Reading a nanobody interface on CcmA

The starting design is a nanobody modelled against CcmA, a bacterial cell shape determination protein. Nothing described here has been made or assayed, so all structures and effects on binding are computed predictions.

Target sequence: MKSESDLKIEKLLKKGVKIPNPESIEIGPEVDTNRISGDGVVIYSGCKIFGRSMLILQGSILGYEGPVTIESCQIGPHVELKGGFFRNAVFLKKSSMGSGANVREGTILEEESSGRPPRL

Starting nanobody: QVQLQESGGGLVQAGGSLRLSCAASRSIFSNYVINWYRQPPGMQRELVATITTDGDTLYADSVKGRFTISRDRARNTVYLQMNSLKPEDTGVYYCNANRVVGLRLTDNEYWGQGTQVTVSS

Folding the sequences together gives this model.
């Protein structure tokens, strides 16, 4: 019997999302797969994706260095989230965040920036 | 409070074009992702197009290359240009705004009333 997550994963694969280890990821029940681009998006092992406002635009890569758990984030084109936890945040195009990140509400990562602990 | 009002729907022959408008009651483009959804007869509502706060766009596969979402900041209006219309595009089209930025924790999703699009063969 296929779970709702498994059905969503199949839909993502069909539209072109690269998921090297499909049985290792989880897609929450409120996630609309239409909000995830099939163009150049890669979701690596162990990633968990939640929230009905979740948005992932083309060319974005999740979890290359370690699993990403993400909820209700808006991910612009060509964003790289290398590992960690992300919730209620916006990542503008070509930004990146290194592994081990713990990003919470209200964070906006500016266009083309790379994430390290914020400079004050 | 944001109020959204759609217009521009109607009856059109297959292959034709329509432009839908979604007028917002106040300035919204800095804080809201704007979406067009449609509900075909007897079916669930489905996403058609999205425009982000930064102006990036996303389209459903079924409309790519035929539909274009755009905005006019001065008029607080989002448009959906629909070209090469097919009978399968028939449905009620809804404008939707989702808040994506800030520290407000309230439910900040707004829907318009919908506008009917009917594509005859």
């Amino acid at each position: 019997m296929k779970s709702e997550s498994d059905l969503k994963i199949e839909k993502l694969l069909k539209k072109g999302v690269k998921i090297p280890n499909p049985e290792s990821i989880e897609i929450g029940p409120e996630v609309d797969t239409n909000r995830i681009s099939g163009d150049g998006v890669v979701i690596y092992s162990g990633c968990k994706i939640f929230g009905r406002s979740m948005l992932i635009l083309q060319g974005s890569i999740l979890g290359y260095e370690g699993p990403v758990t993400i909820e209700s984030c808006q991910i612009g084109p060509h964003v790289e989230l290398k590992g960690g936890f992300f919730r209620n945040a916006v990542f503008l195009k070509k930004s990146s965040m290194g592994s081990g990140a713990n990003v919470r509400e209200g964070t906006i990562l500016e266009e083309e920036s790379s994430g390290r602990p914020p400079r004050l | 409070q944001v109020q959204l009002q759609e217009s521009g729907g109607g009856l059109v022959q297959a292959g034709g074009s329509l432009r839908l408008s979604c007028a917002a009651s106040r300035s919204i483009f800095s804080n809201y992702v704007i979406n067009w959804y449609r509900q075909p007869p007897g079916m669930q509502r489905e996403l058609v197009a999205t425009i982000t706060t930064d102006g990036d766009t996303l389209y459903a596969d079924s409309v790519k290359g035929r539909f274009t979402i755009s905005r006019d900041r001065a008029r607080n209006t989002v448009y959906l240009q629909m070209n090469s219309l097919k009978p399968e595009d028939t449905g009620v089209y809804y404008c939707n705004a989702n808040r994506v930025v800030g520290l407000r924790l309230t439910d900040n999703e707004y829907w318009g009333q919908g506008t009917q699009v009917t594509v005859s063969s």

Numbering runs sequentially along each chain, rather than by an antibody scheme. The binder's framework residue L47 rests against target N34 and R35. In its CDR2 loop, L58 lies against target R35, S37 and L57, D56 against target L57 and P77, and D54 against target L92, close to the like charge of target E111. From CDR3, binder E109 forms a salt bridge with target R52. Every replacement below is made in the binder, on the best design so far.

The first mutant, L103G with D107N, is predicted to bind far worse. In CDR3, L103 only grazes target E105 and G106, and D107 has no stable partner, yet the mutant cannot be placed reliably. Glycine may loosen the loop, but the two effects cannot be separated.

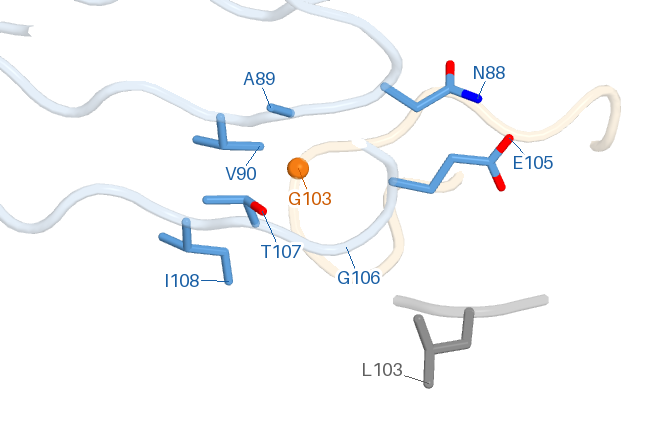
L103G overlaid on the earlier pose near target E105 and G106, with the old side chain gray, the new one orange and target residues blue. Each close-up shows one of several predicted models, with close polar atoms joined by dashes; the text counts only contacts that most of the models share.

With L103A and D107W, the modelled interface deteriorates. Again the binder finds no dependable position. Shrinking the leucine and enlarging the aspartate could each disturb CDR3.

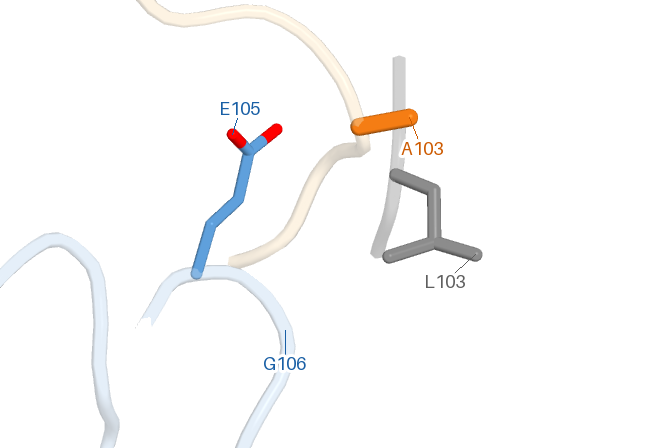
L103A with target E105 and G106.

D56E is predicted to bind better. Glutamate keeps the contacts with target L57 and P77 and adds a salt bridge to target K93, probably because its extra methylene brings the charge within reach. Binder L103 also settles against target N88. This becomes the best design so far.

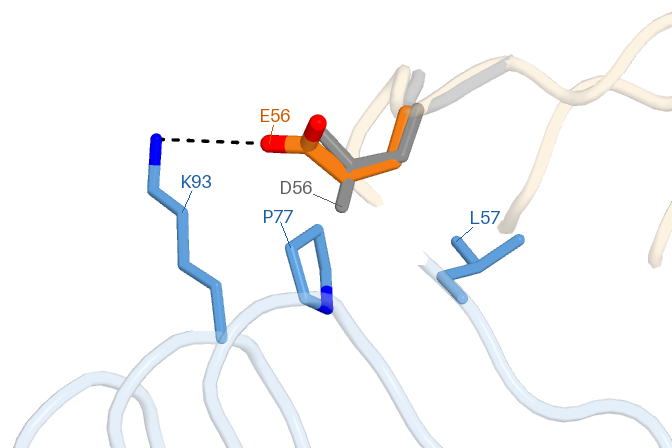
D56E with target L57, P77 and K93.

L103V makes the modelled interface deteriorate sharply. Where leucine met target N88, the valine mutant has no trustworthy placement. Both side chains are hydrophobic, so leucine's length or shape seems to matter.

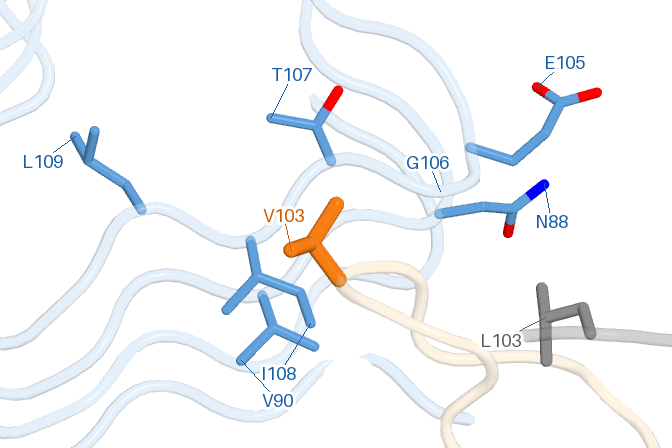
L103V overlaid on the earlier pose near target N88, V90 and E105.

The CDR2 pair T57S and L58K is predicted to bind much worse. T57 only brushes target L57 and Q58, whereas L58 sits against target R35, S37 and L57. The mutant has no reliable pose. Lysine would put a positive charge beside the target arginine, a plausible but unisolated cause.

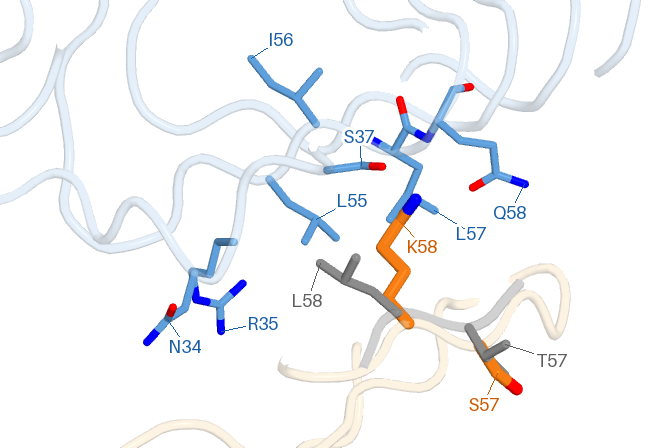
T57S and L58K overlaid on the earlier pose near target R35, S37 and L57.

Combining T53S with V100I, the modelled interface deteriorates greatly. T53 in CDR2 skims target L92, and V100 in CDR3 rests on target V90. Removing a methyl group from one and adding it to the other leaves the pose uncertain, and the contacts do not show why.

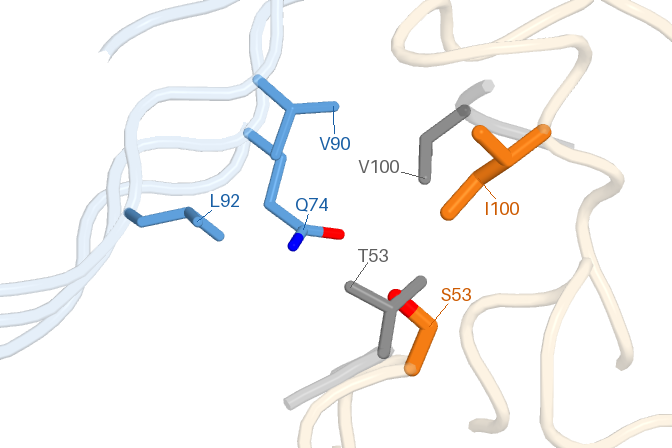
T53S and V100I with target Q74, V90 and L92.

V33I with L58F is predicted to bind far worse. V33, in CDR1, lightly meets target Q74, and the mutant cannot be docked with confidence. A rigid aromatic ring may fit poorly into leucine's place beside target R35 and L57.

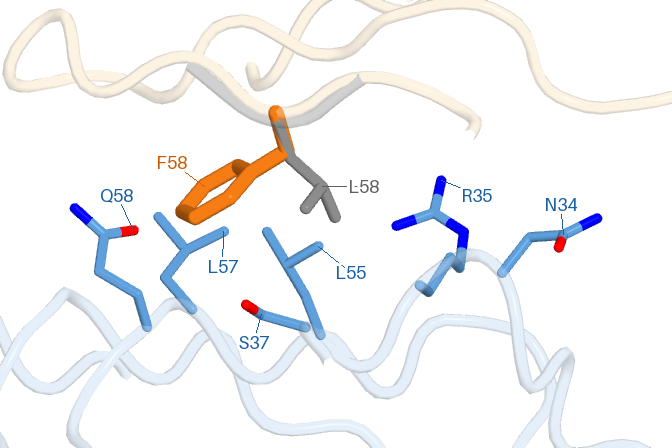
L58F overlaid on the earlier pose near target R35, S37 and L57.

For V33M with L58N, the modelled interface also deteriorates severely. No dependable pose emerges. Polar asparagine would give up leucine's hydrophobic contact with target L57, although the methionine may share responsibility.

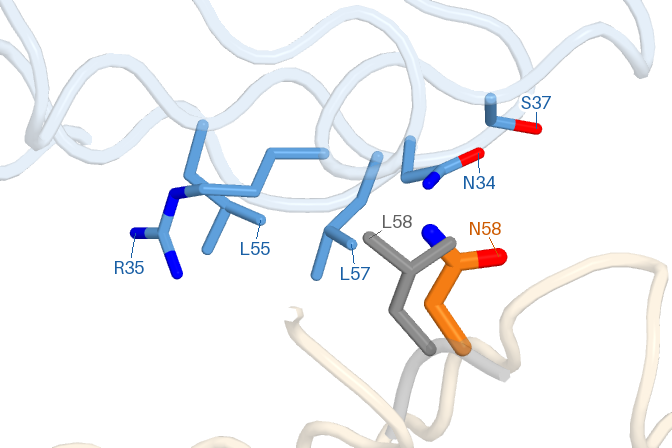
L58N with target R35, S37 and L57.

D54W is predicted to bind much worse. Aspartate lies against target L92, a neighbor that might seem to suit tryptophan, yet the mutant has no settled placement. The large ring may simply lack room.

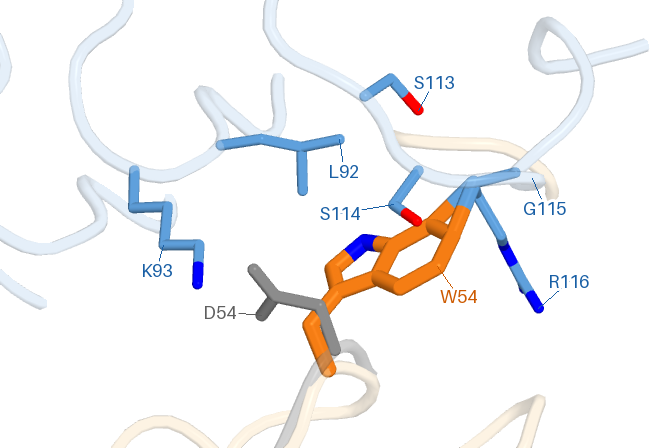
D54W with target L92, K93 and S113 to R116.

With V33I and N108D, the modelled interface improves, and both replacements are kept. Isoleucine turns a glancing contact with target Q74 into a firm one, while CDR3 position 108 has no lasting partner before or after. Binder L103 moves from target N88 to V90, adding a hydrogen bond between their backbones, and binder R104 meets target E105. Neither replacement can take sole credit, but V33I is tolerated here, which points toward L58F in the earlier pairing.

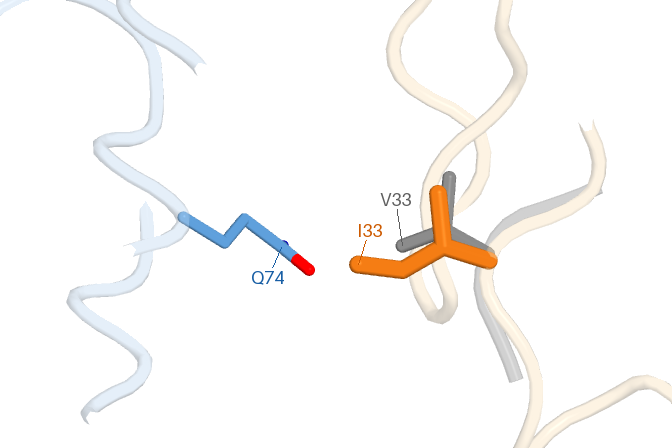
V33I with target Q74.

T50V is predicted to bind better and is carried forward. Both residues at this CDR2 position contact target L55, but valine swaps a hydroxyl for a methyl, likely a better match for a leucine. Framework residue Y37 also gains a hydrogen bond to target R35.

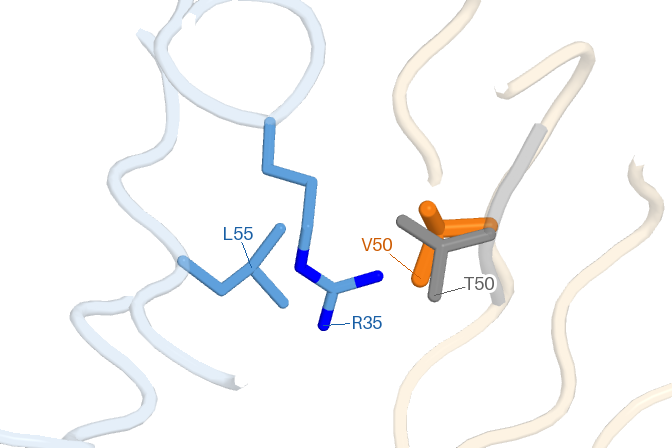
T50V with target R35 and L55.

D107W alone makes the modelled interface deteriorate sharply. Tryptophan reaches target R52 and S53, where aspartate had no steady contact. Despite further gains in CDR3, binder V100 loses its contact with target V90, L103 its backbone bond there, and Y37 its bond to target R35. The new contacts appear to cost more valuable ones.

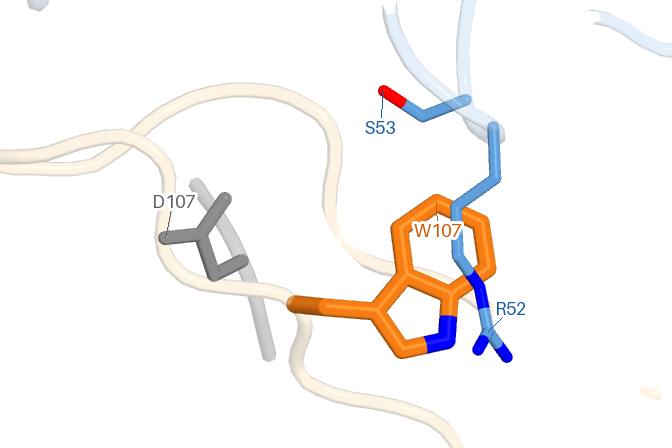
D107W with target R52 and S53.

T53P with L103P is predicted to bind worse. Position 53 grazes target Q74 either way, but P103 gives up leucine's hold on target V90 and L120 and only skims target E105. Proline lacks an amide hydrogen and restricts the backbone, which may explain the lost hydrogen bond to V90. The binder shifts, and its E56 loses the salt bridge to target K93.

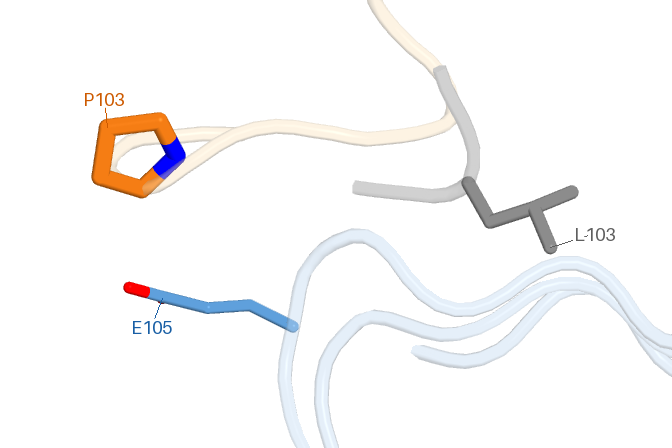
L103P near target E105, with the old binder overlaid on the new pose.

The modelled interface improves with T57I and N98L, and both are retained. I57 loses threonine's faint contacts, and L98 in CDR3 only brushes target R35 and S53. The visible gains lie in the framework, where the L47 backbone bonds to target D32 and N34, and A60 meets target N34. The effect seems indirect and cannot be assigned to either replacement.

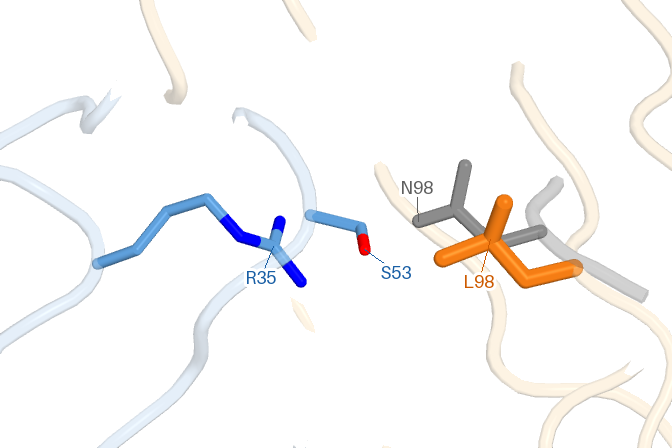
N98L with target R35 and S53.

L103S is predicted to bind worse. Serine keeps the backbone hydrogen bond to target V90, but trades leucine's contacts with target V90 and L92 for one with G106. Binder L47 also loses its backbone bonds. The backbone link to V90 seems insufficient without the hydrophobic side chain.

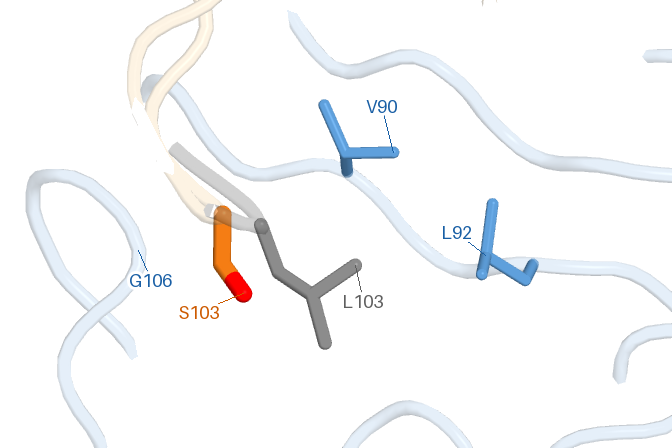
L103S with target V90, L92 and G106.

With V100I and L103N, the modelled interface deteriorates greatly. I100 merely grazes target Q74 and V90, and N103 leaves target V90 and L92 to bond with the backbone of G106. Binder Y37 and L47 lose their hydrogen bonds too. Weaker coverage of the hydrophobic patch is a likely cause.

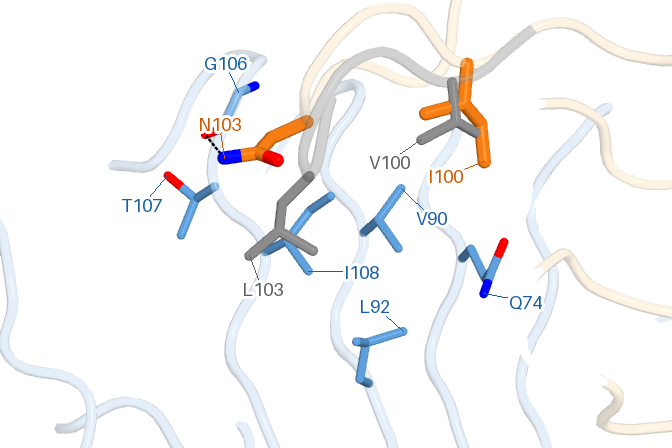
V100I and L103N with target Q74, V90, L92 and G106.

L58I is predicted to bind worse. Isoleucine keeps leucine's neighbors and adds target I36, while binder D61 gains a salt bridge to target K15 and a backbone bond to target N34. However, binder L47 loses its backbone bonds to target D32 and N34. Even an isomer seems to alter how the framework sits.

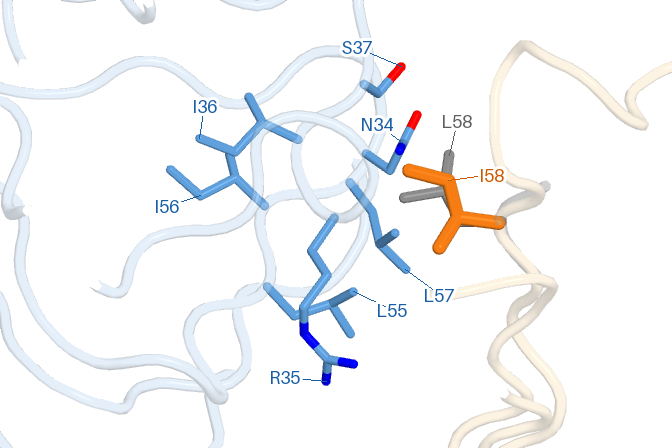
L58I with target R35, I36, S37 and L57.

V50F with E56V is predicted to bind far worse. The pose shifts and neither new residue holds a steady contact, so the salt bridge to target K93 disappears and binder I33 takes over target L55. Both the added bulk and the missing charge could contribute.

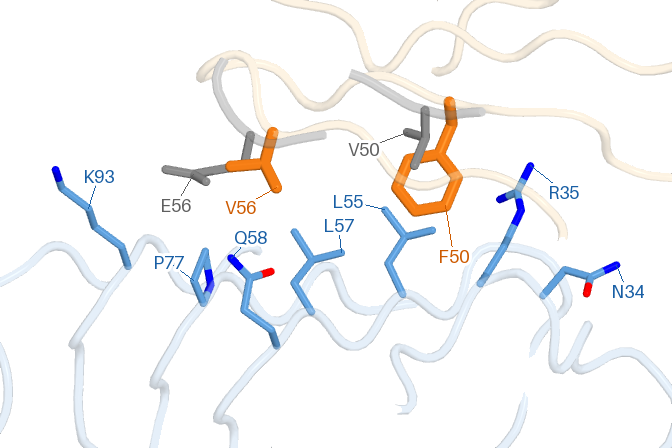
V50F and E56V with target L55, L57, P77 and K93.

The best design overall carries V33I, T50V, D56E, T57I, N98L and N108D. It has a confidently modelled interface and is predicted to bind far better than the start.

Final nanobody: QVQLQESGGGLVQAGGSLRLSCAASRSIFSNYIINWYRQPPGMQRELVAVITTDGEILYADSVKGRFTISRDRARNTVYLQMNSLKPEDTGVYYCNALRVVGLRLTDDEYWGQGTQVTVSS

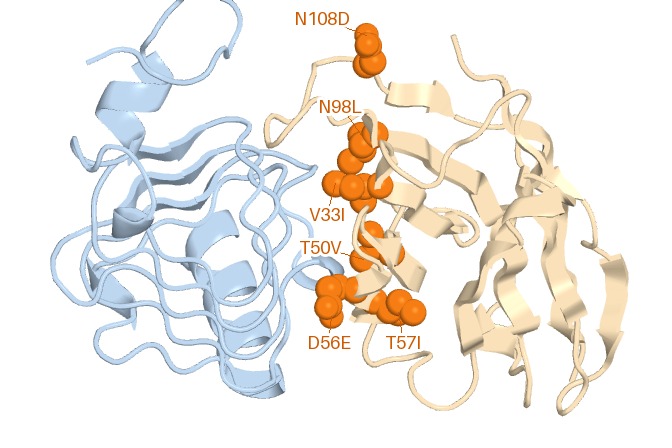
The final complex, with the target pale blue, the binder pale orange and side chains that differ from the start as orange spheres.

Against CcmA, the predictions favor closely fitted aliphatic side chains. They prefer leucine at binder position 103, covering target V90 and L92 with a backbone bond to V90, and leucine at 58, against target R35, S37 and L57. Valine suits position 50 beside target L55. The best design also has V100 on target V90 and I33 on target Q74, though neither was varied alone.

Around these, the favored design places glutamates at 56 and 109 to pair with target K93 and R52. Binder N35 and Y37 hydrogen bond to target R35, and the L47 backbone to target D32 and N34, while binder R104 meets target S114 and G115 and binder L105 meets target S72, Q74 and N88.

The predictions argue against tryptophan at binder positions 54 and 107, against shorter or polar residues at 103, and against exchanging leucine at 58, even for isoleucine. They also disfavor new contacts that come at the expense of the backbone hydrogen bonds to target V90, D32 and N34.